Mutating a minibinder against a Nocardia ParB N-terminal domain-containing protein

Target (ParB N-terminal domain-containing protein from Nocardia, possibly a single domain): MQTVAERTEYLVETVTGVNPVHEVQDHAKLAILTESMREHGWQGPPLVIDGDQAITGAHRFAAAENLRGDGIDIRFPVVQVAALADEYGIGWPEIRAEHTEYDSYIELIDRLPADVVDYFGLDLH

Starting binder: SKYTVSSFKFEYDDNTYELYFVEEDGKADAIGLLDKDGEFYFFPYADNPKIKADGDKITITTDDAKYTIDLDKGKVYKDGDPYYSKKINITED

All structures and changes in binding described here are computed predictions, not measurements.

Step 1. I31L and F40V, in binder strands 3 and 4, ranked lower than the starting design. Phe40 had rested against Ile32, Leu33 and Ser36 on a target helix, while the binder's Ile31 only grazed Ile32. The variant could not be placed reliably on the target, so its contacts were unknown. Valine may have been too small for that largely hydrophobic patch, although I31L could also have contributed.

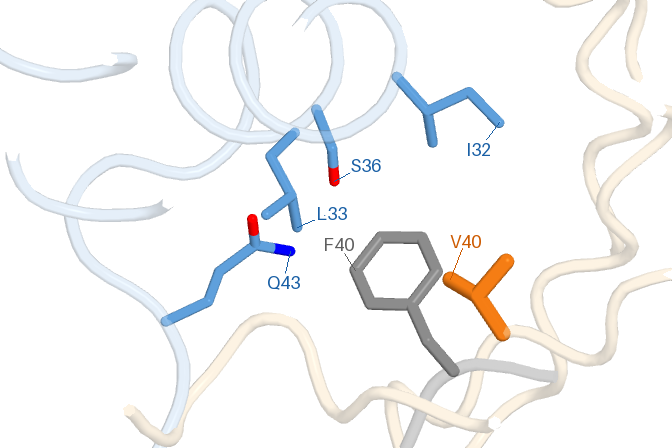
F40V near target Ile32, Leu33 and Ser36, with the variant overlaid on the earlier pose (old side chain gray, new one orange, target residues blue). In every panel, a dashed line is a polar contact in that particular model; the description keeps to bonds found in a majority of the models.

Step 2. F40Y and T91S were predicted to be tolerated, ranking about level with the starting design, which remained the current lead. Tyr40 kept the packing on target Ile32 and Leu33 and hydrogen-bonded to Ser36. In the binder's C-terminal tail, Ser91 kept threonine's contact with target Pro45 but lost Arg60. Binder Ile88 and Asp93 gained contacts with target Lys29 and His22, respectively.

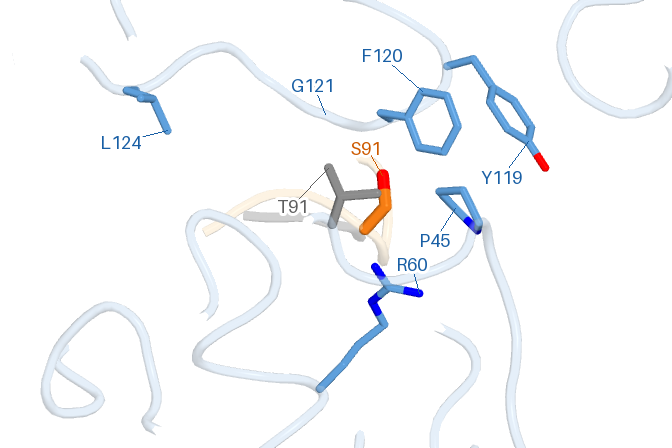
T91S with target Pro45, Arg60 and nearby residues.

Step 3. With T91L and E92K in the tail, predicted affinity was higher. Thr91 had lain against target Pro45 and Arg60, whereas Leu91 lay against Gln43 and hydrogen-bonded to Arg60 through its backbone. Glu92 had offered a backbone hydrogen bond to target Lys29. Lys92 instead packed on Pro45, Tyr119 and Gly121 and engaged Asp118 through a salt bridge and a hydrogen bond to its backbone. Binder Ile90 traded target Gln43 and Gly44 for Lys29, and binder Asp93 gained a salt bridge to Lys29 and a backbone hydrogen bond with Ala58. The rearranged tail probably benefited from this charge pairing. Both mutations were carried into the current lead.

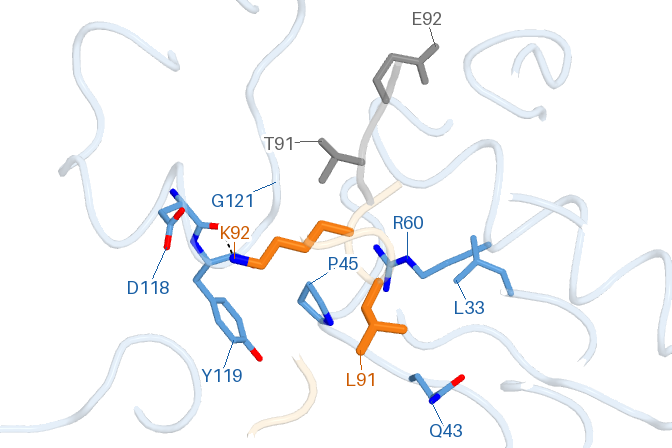
T91L and E92K among target Gln43, Pro45, Arg60 and Asp118, with the old binder overlaid on the new pose.

Step 4. K9N and Y20H, in strands 1 and 2, ranked far lower than the current lead. Lys9 had formed a salt bridge with target Glu39, which the short, neutral Asn9 scarcely reached. His20 kept tyrosine's contact with target Ile32 but lost both the packing and the hydrogen bond at Ser36. Either loss of reach could have been costly.

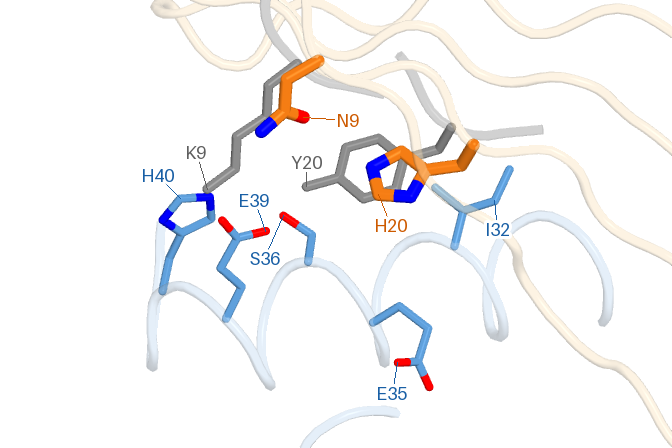
K9N and Y20H beside target Ile32, Ser36 and Glu39.

Step 5. I31D and F40E were predicted to be severely damaging. No dependable pose emerged, as in step 1. Both mutations put negative charge where hydrophobic side chains had faced target Ile32, and stripping water from carboxylates against a nonpolar surface is a plausible penalty.

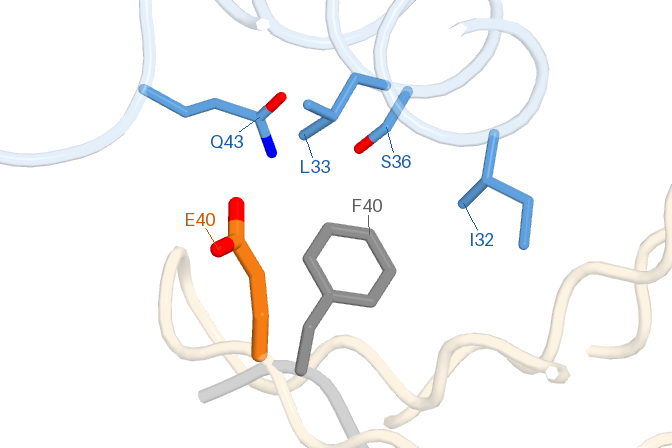
F40E near target Ile32, Leu33 and Ser36, with the variant overlaid on the earlier pose.

Step 6. G74K in strand 8 and Y83D in a loop gave a design that was superior by the score. Neither position touched the target consistently before or after, so the contacts did not explain the gain. The pair was carried forward in the current lead.

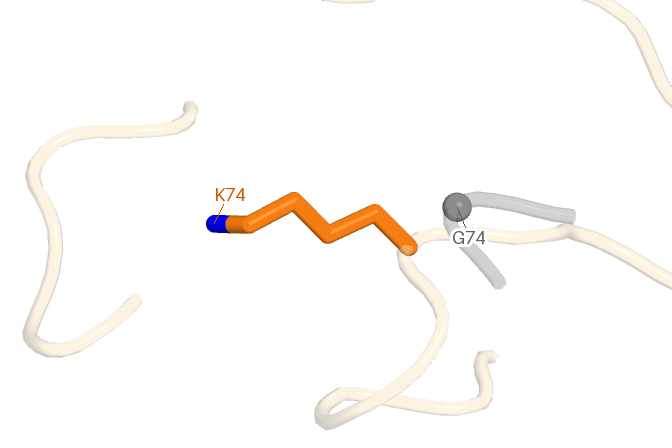
G74K, with the old binder overlaid on the new pose and no target residue near enough to draw.

Step 7. F40Y and K92V were predicted to bind worse. Tyr40 stayed on target Ile32 but no longer met Ser36. Val92 retained target Pro45 and Gly121 and gained a backbone hydrogen bond to Arg60, but lost lysine's salt bridge and hydrogen bond with Asp118. Binder Asp93 added a hydrogen bond to target His59. Because F40Y had been tolerated in step 2, K92V was the likelier cause, though the tail had changed since then.

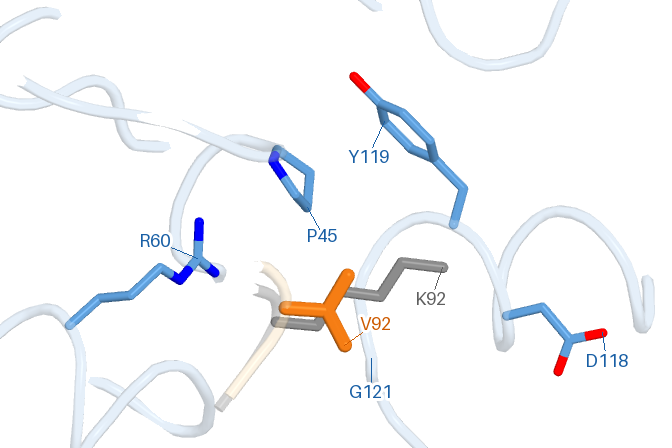
K92V with target Pro45, Arg60, Asp118 and Gly121.

Step 8. Predicted affinity was much lower with F42G and L91I. Phe42, in strand 4, had covered target Asp26, Ala28, Lys29 and Ile32, and glycine kept none of these contacts. Ile91 only brushed target Gln43 and lacked the backbone hydrogen bond to Arg60. The pose shifted, and binder Phe40 and Asp93 lost their packing on target Ser36 and Lys29, respectively. Removing the ring probably unseated the binder, though isoleucine's branching near the backbone may also have disturbed the tail.

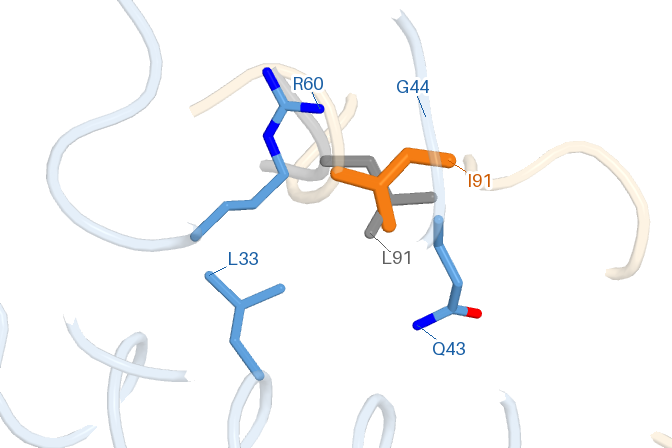
L91I near target Gln43, Gly44 and Arg60.

Step 9. V5Y and F42V were far inferior by the score. In strand 1, Val5 had fitted against target Ala31 and Glu35, but the bulkier Tyr5 met only Glu35, while binder Tyr3 picked up Ala31. Val42 held target Lys29 and Ile32 without reaching Asp26 or Ala28. Packing was also lost from binder Val22, Lys92 and Asp93 to target Ala28, Pro45 and Lys29, respectively. Together with step 8, this suggested that position 42 needed a broad side chain.

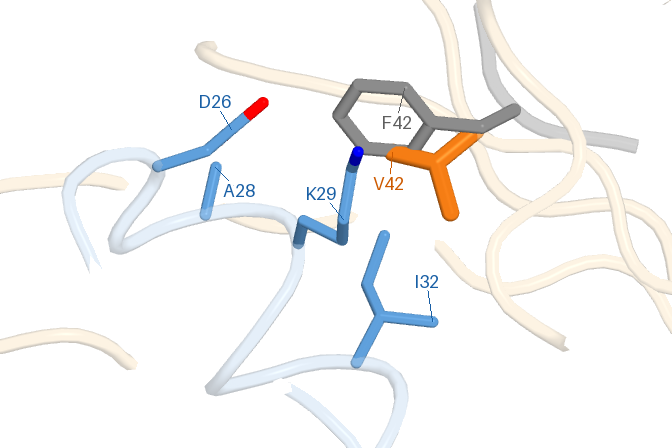
F42V against target Asp26, Ala28, Lys29 and Ile32.

Step 10. A46L and K86I, both in binder loops, were predicted to be advantageous. Neither position made lasting contact with the target in either design, and binder Asp93 lost a backbone hydrogen bond with target Arg60. The contacts therefore gave no reason for the improvement. Both mutations joined the current lead.

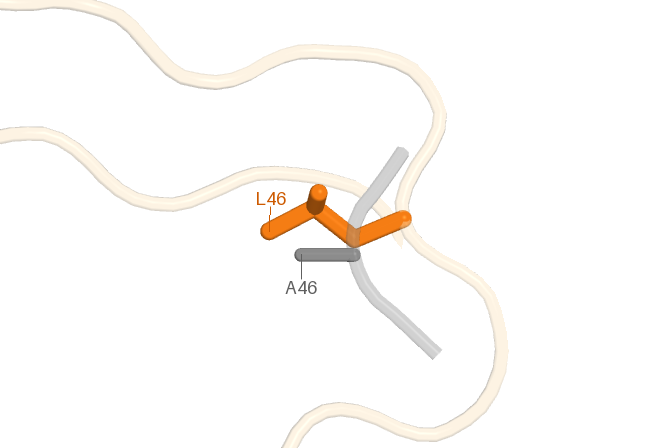
A46L, with no target residue near enough to draw.

Step 11. Y3E and E18D ranked well below the current lead. Tyr3, in strand 1, had covered target His27 and Ala28, whereas Glu3 touched only His27. In strand 2, Asp18 kept glutamate's hydrogen bond to target His40 but lost its packing there, and its negative charge remained close to Glu39. Binder Tyr20 gained contact with target Glu35. Reduced packing at the two ends of the helix may have explained the fall.

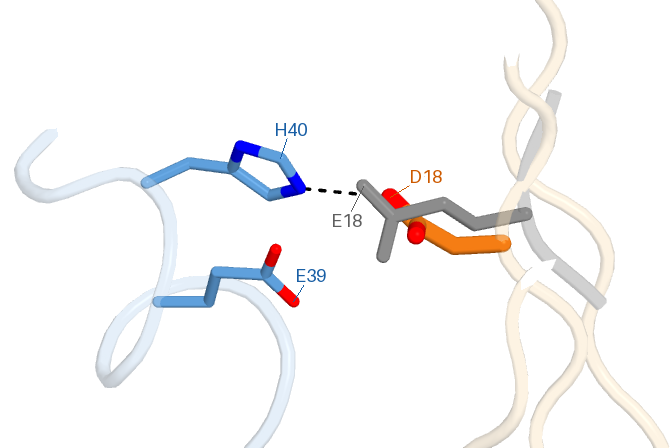
E18D beside target Glu39 and His40.

Step 12. Y3F and L34E were predicted to bind much worse. Phe3 preserved the contacts with target His27 and Ala28. Leu34, in strand 3, had leaned on target His40, but Glu34 hydrogen-bonded to Ser36 and Gln43 instead. Binder Glu18 lost its packing on His40 and Phe40 lost target Leu33, while Tyr20 gained Glu35. This pointed toward L34E, with new hydrogen bonds apparently a poor exchange for packing, although a role for the missing tyrosine hydroxyl could not be excluded.

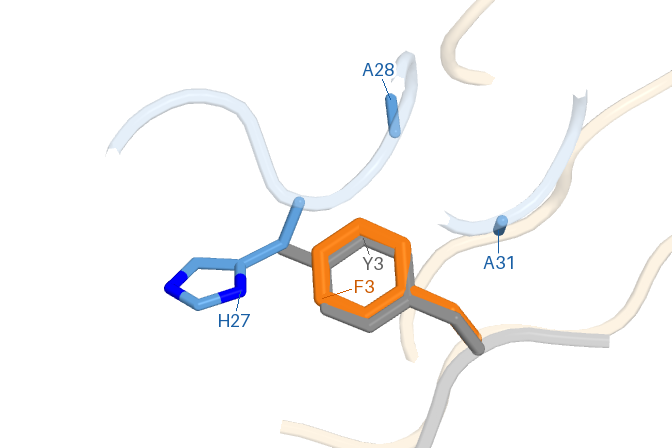
Y3F beside target His27, Ala28 and Ala31.

Step 13. E18A and K92L lowered the predicted affinity. Ala18 escaped the repulsion from target Glu39 but gave up all contact with His40. Leu92 packed on target Pro45 and Gly121, losing Tyr119 and the Asp118 salt bridge. New contacts from binder Tyr20 to target Glu35, and from the Asp93 backbone to target His59, evidently did not compensate.

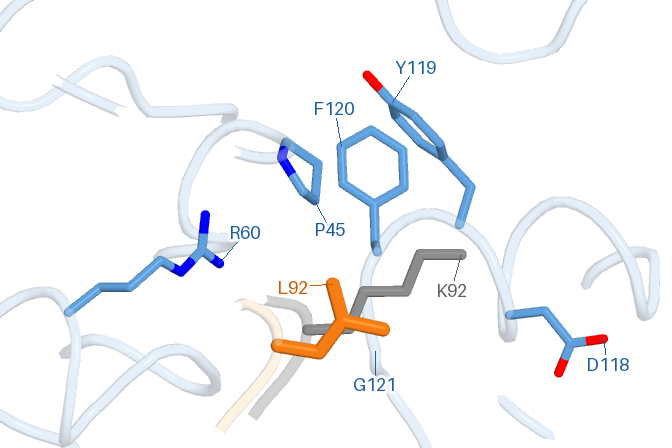
K92L with target Pro45, Asp118, Tyr119 and Gly121.

Step 14. G32A and I90K ranked far lower. In strand 3, the binder's Gly32 had hardly met target Ile32, and Ala32 now packed against it, while binder Phe42 lost target Ala28. In the tail, Ile90 had lain on target Lys29 and Leu33, but Lys90 only skimmed Lys29. A positive charge probably suited neither the neighboring lysine nor the hydrophobic leucine, and the added methyl at position 32 may have crowded the interface.

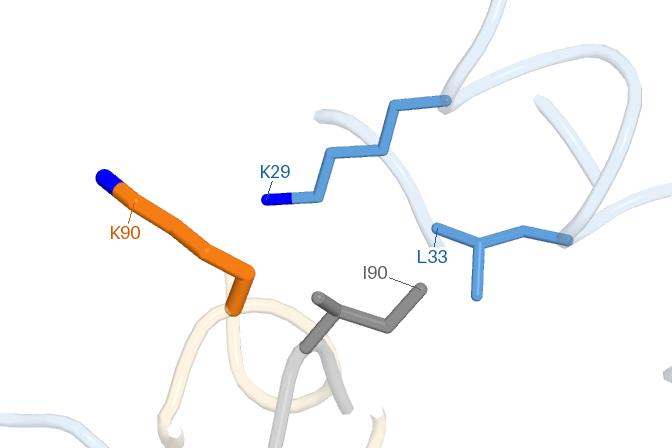
I90K beside target Lys29 and Leu33.

Step 15. V5K and K92M were predicted to be strongly damaging. Lys5 gained a salt bridge to target Glu35, but left Ala31 and sat near the like-charged Arg38. Met92 resembled Leu92, touching target Pro45 and Gly121 without Tyr119 or the Asp118 salt bridge, and the gains at binder Tyr20 and Asp93 from step 13 recurred. Every uncharged replacement for Lys92 had lost that bridge and ranked lower, which suggested that the charge mattered, though none was tested alone.

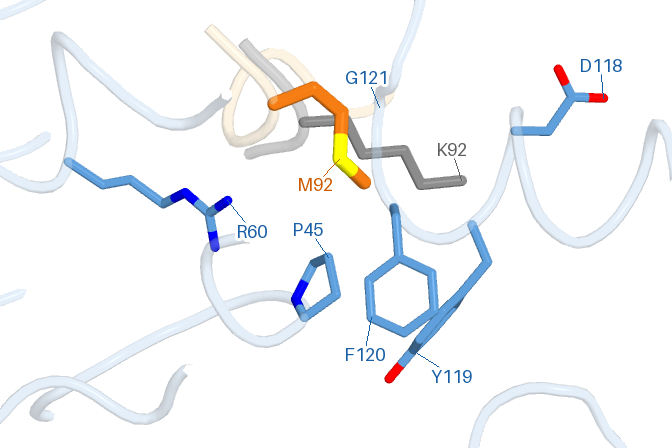
K92M with target Pro45, Asp118, Tyr119 and Gly121.

Step 16. With Y3H and L34M, the design was markedly inferior by the score. His3 kept target His27 but lost Ala28. Met34 left target His40 and only grazed Ser36. As in step 12, binder Glu18 lost its packing on His40 and Phe40 lost target Leu33, suggesting that leucine's shape at position 34 helped to seat these residues.

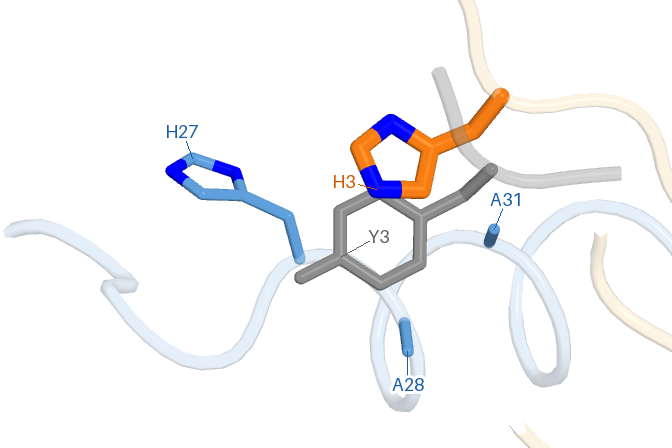
Y3H beside target His27, Ala28 and Ala31.

The best design was the one from step 10, carrying A46L, G74K, Y83D, K86I, T91L and E92K. It ranked far higher than the starting design, and its interface was predicted with confidence.

Final binder: SKYTVSSFKFEYDDNTYELYFVEEDGKADAIGLLDKDGEFYFFPYLDNPKIKADGDKITITTDDAKYTIDLDKKKVYKDGDPDYSIKINILKD

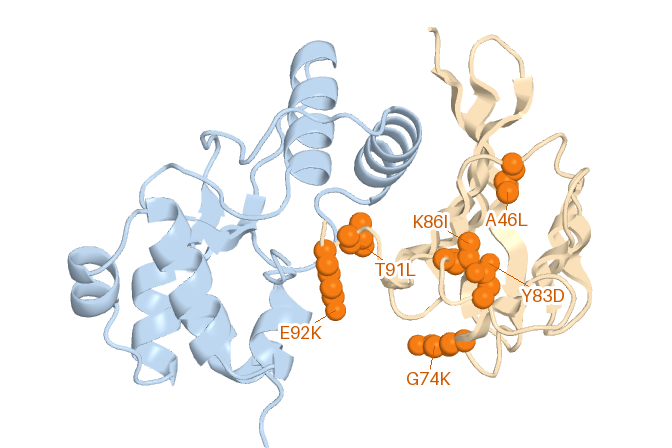
The final complex, with the target pale blue, the binder pale orange and side chains that differ from the start as orange spheres.

Because mutations came in pairs, preferences at single positions remained inferences. The predictions favored a largely hydrophobic binder sheet laid along the target helix from His27 to His40. Aromatic rings at binder positions 40 and 42 covered target Ile32 and its neighbors, supported by Val22 and by Tyr20, which also hydrogen-bonded to Ser36. At one end, Tyr3 and a compact Val5 covered target His27, Ala28 and Ala31. At the other, Leu34 and Glu18 held target His40, and Lys9 paired with Glu39.

In the tail, the predictions favored hydrophobic Ile90 against target Leu33 and Lys29, Leu91 against Gln43 and Gly44 with its backbone bonded to Arg60, a positive Lys92 for Asp118, and a negative Asp93 for Lys29. They disfavored shrinking the aromatic side chains, enlarging Val5, removing the charge at position 92, and placing charges at positions 31, 34, 40 or 90, even where a new hydrogen bond formed.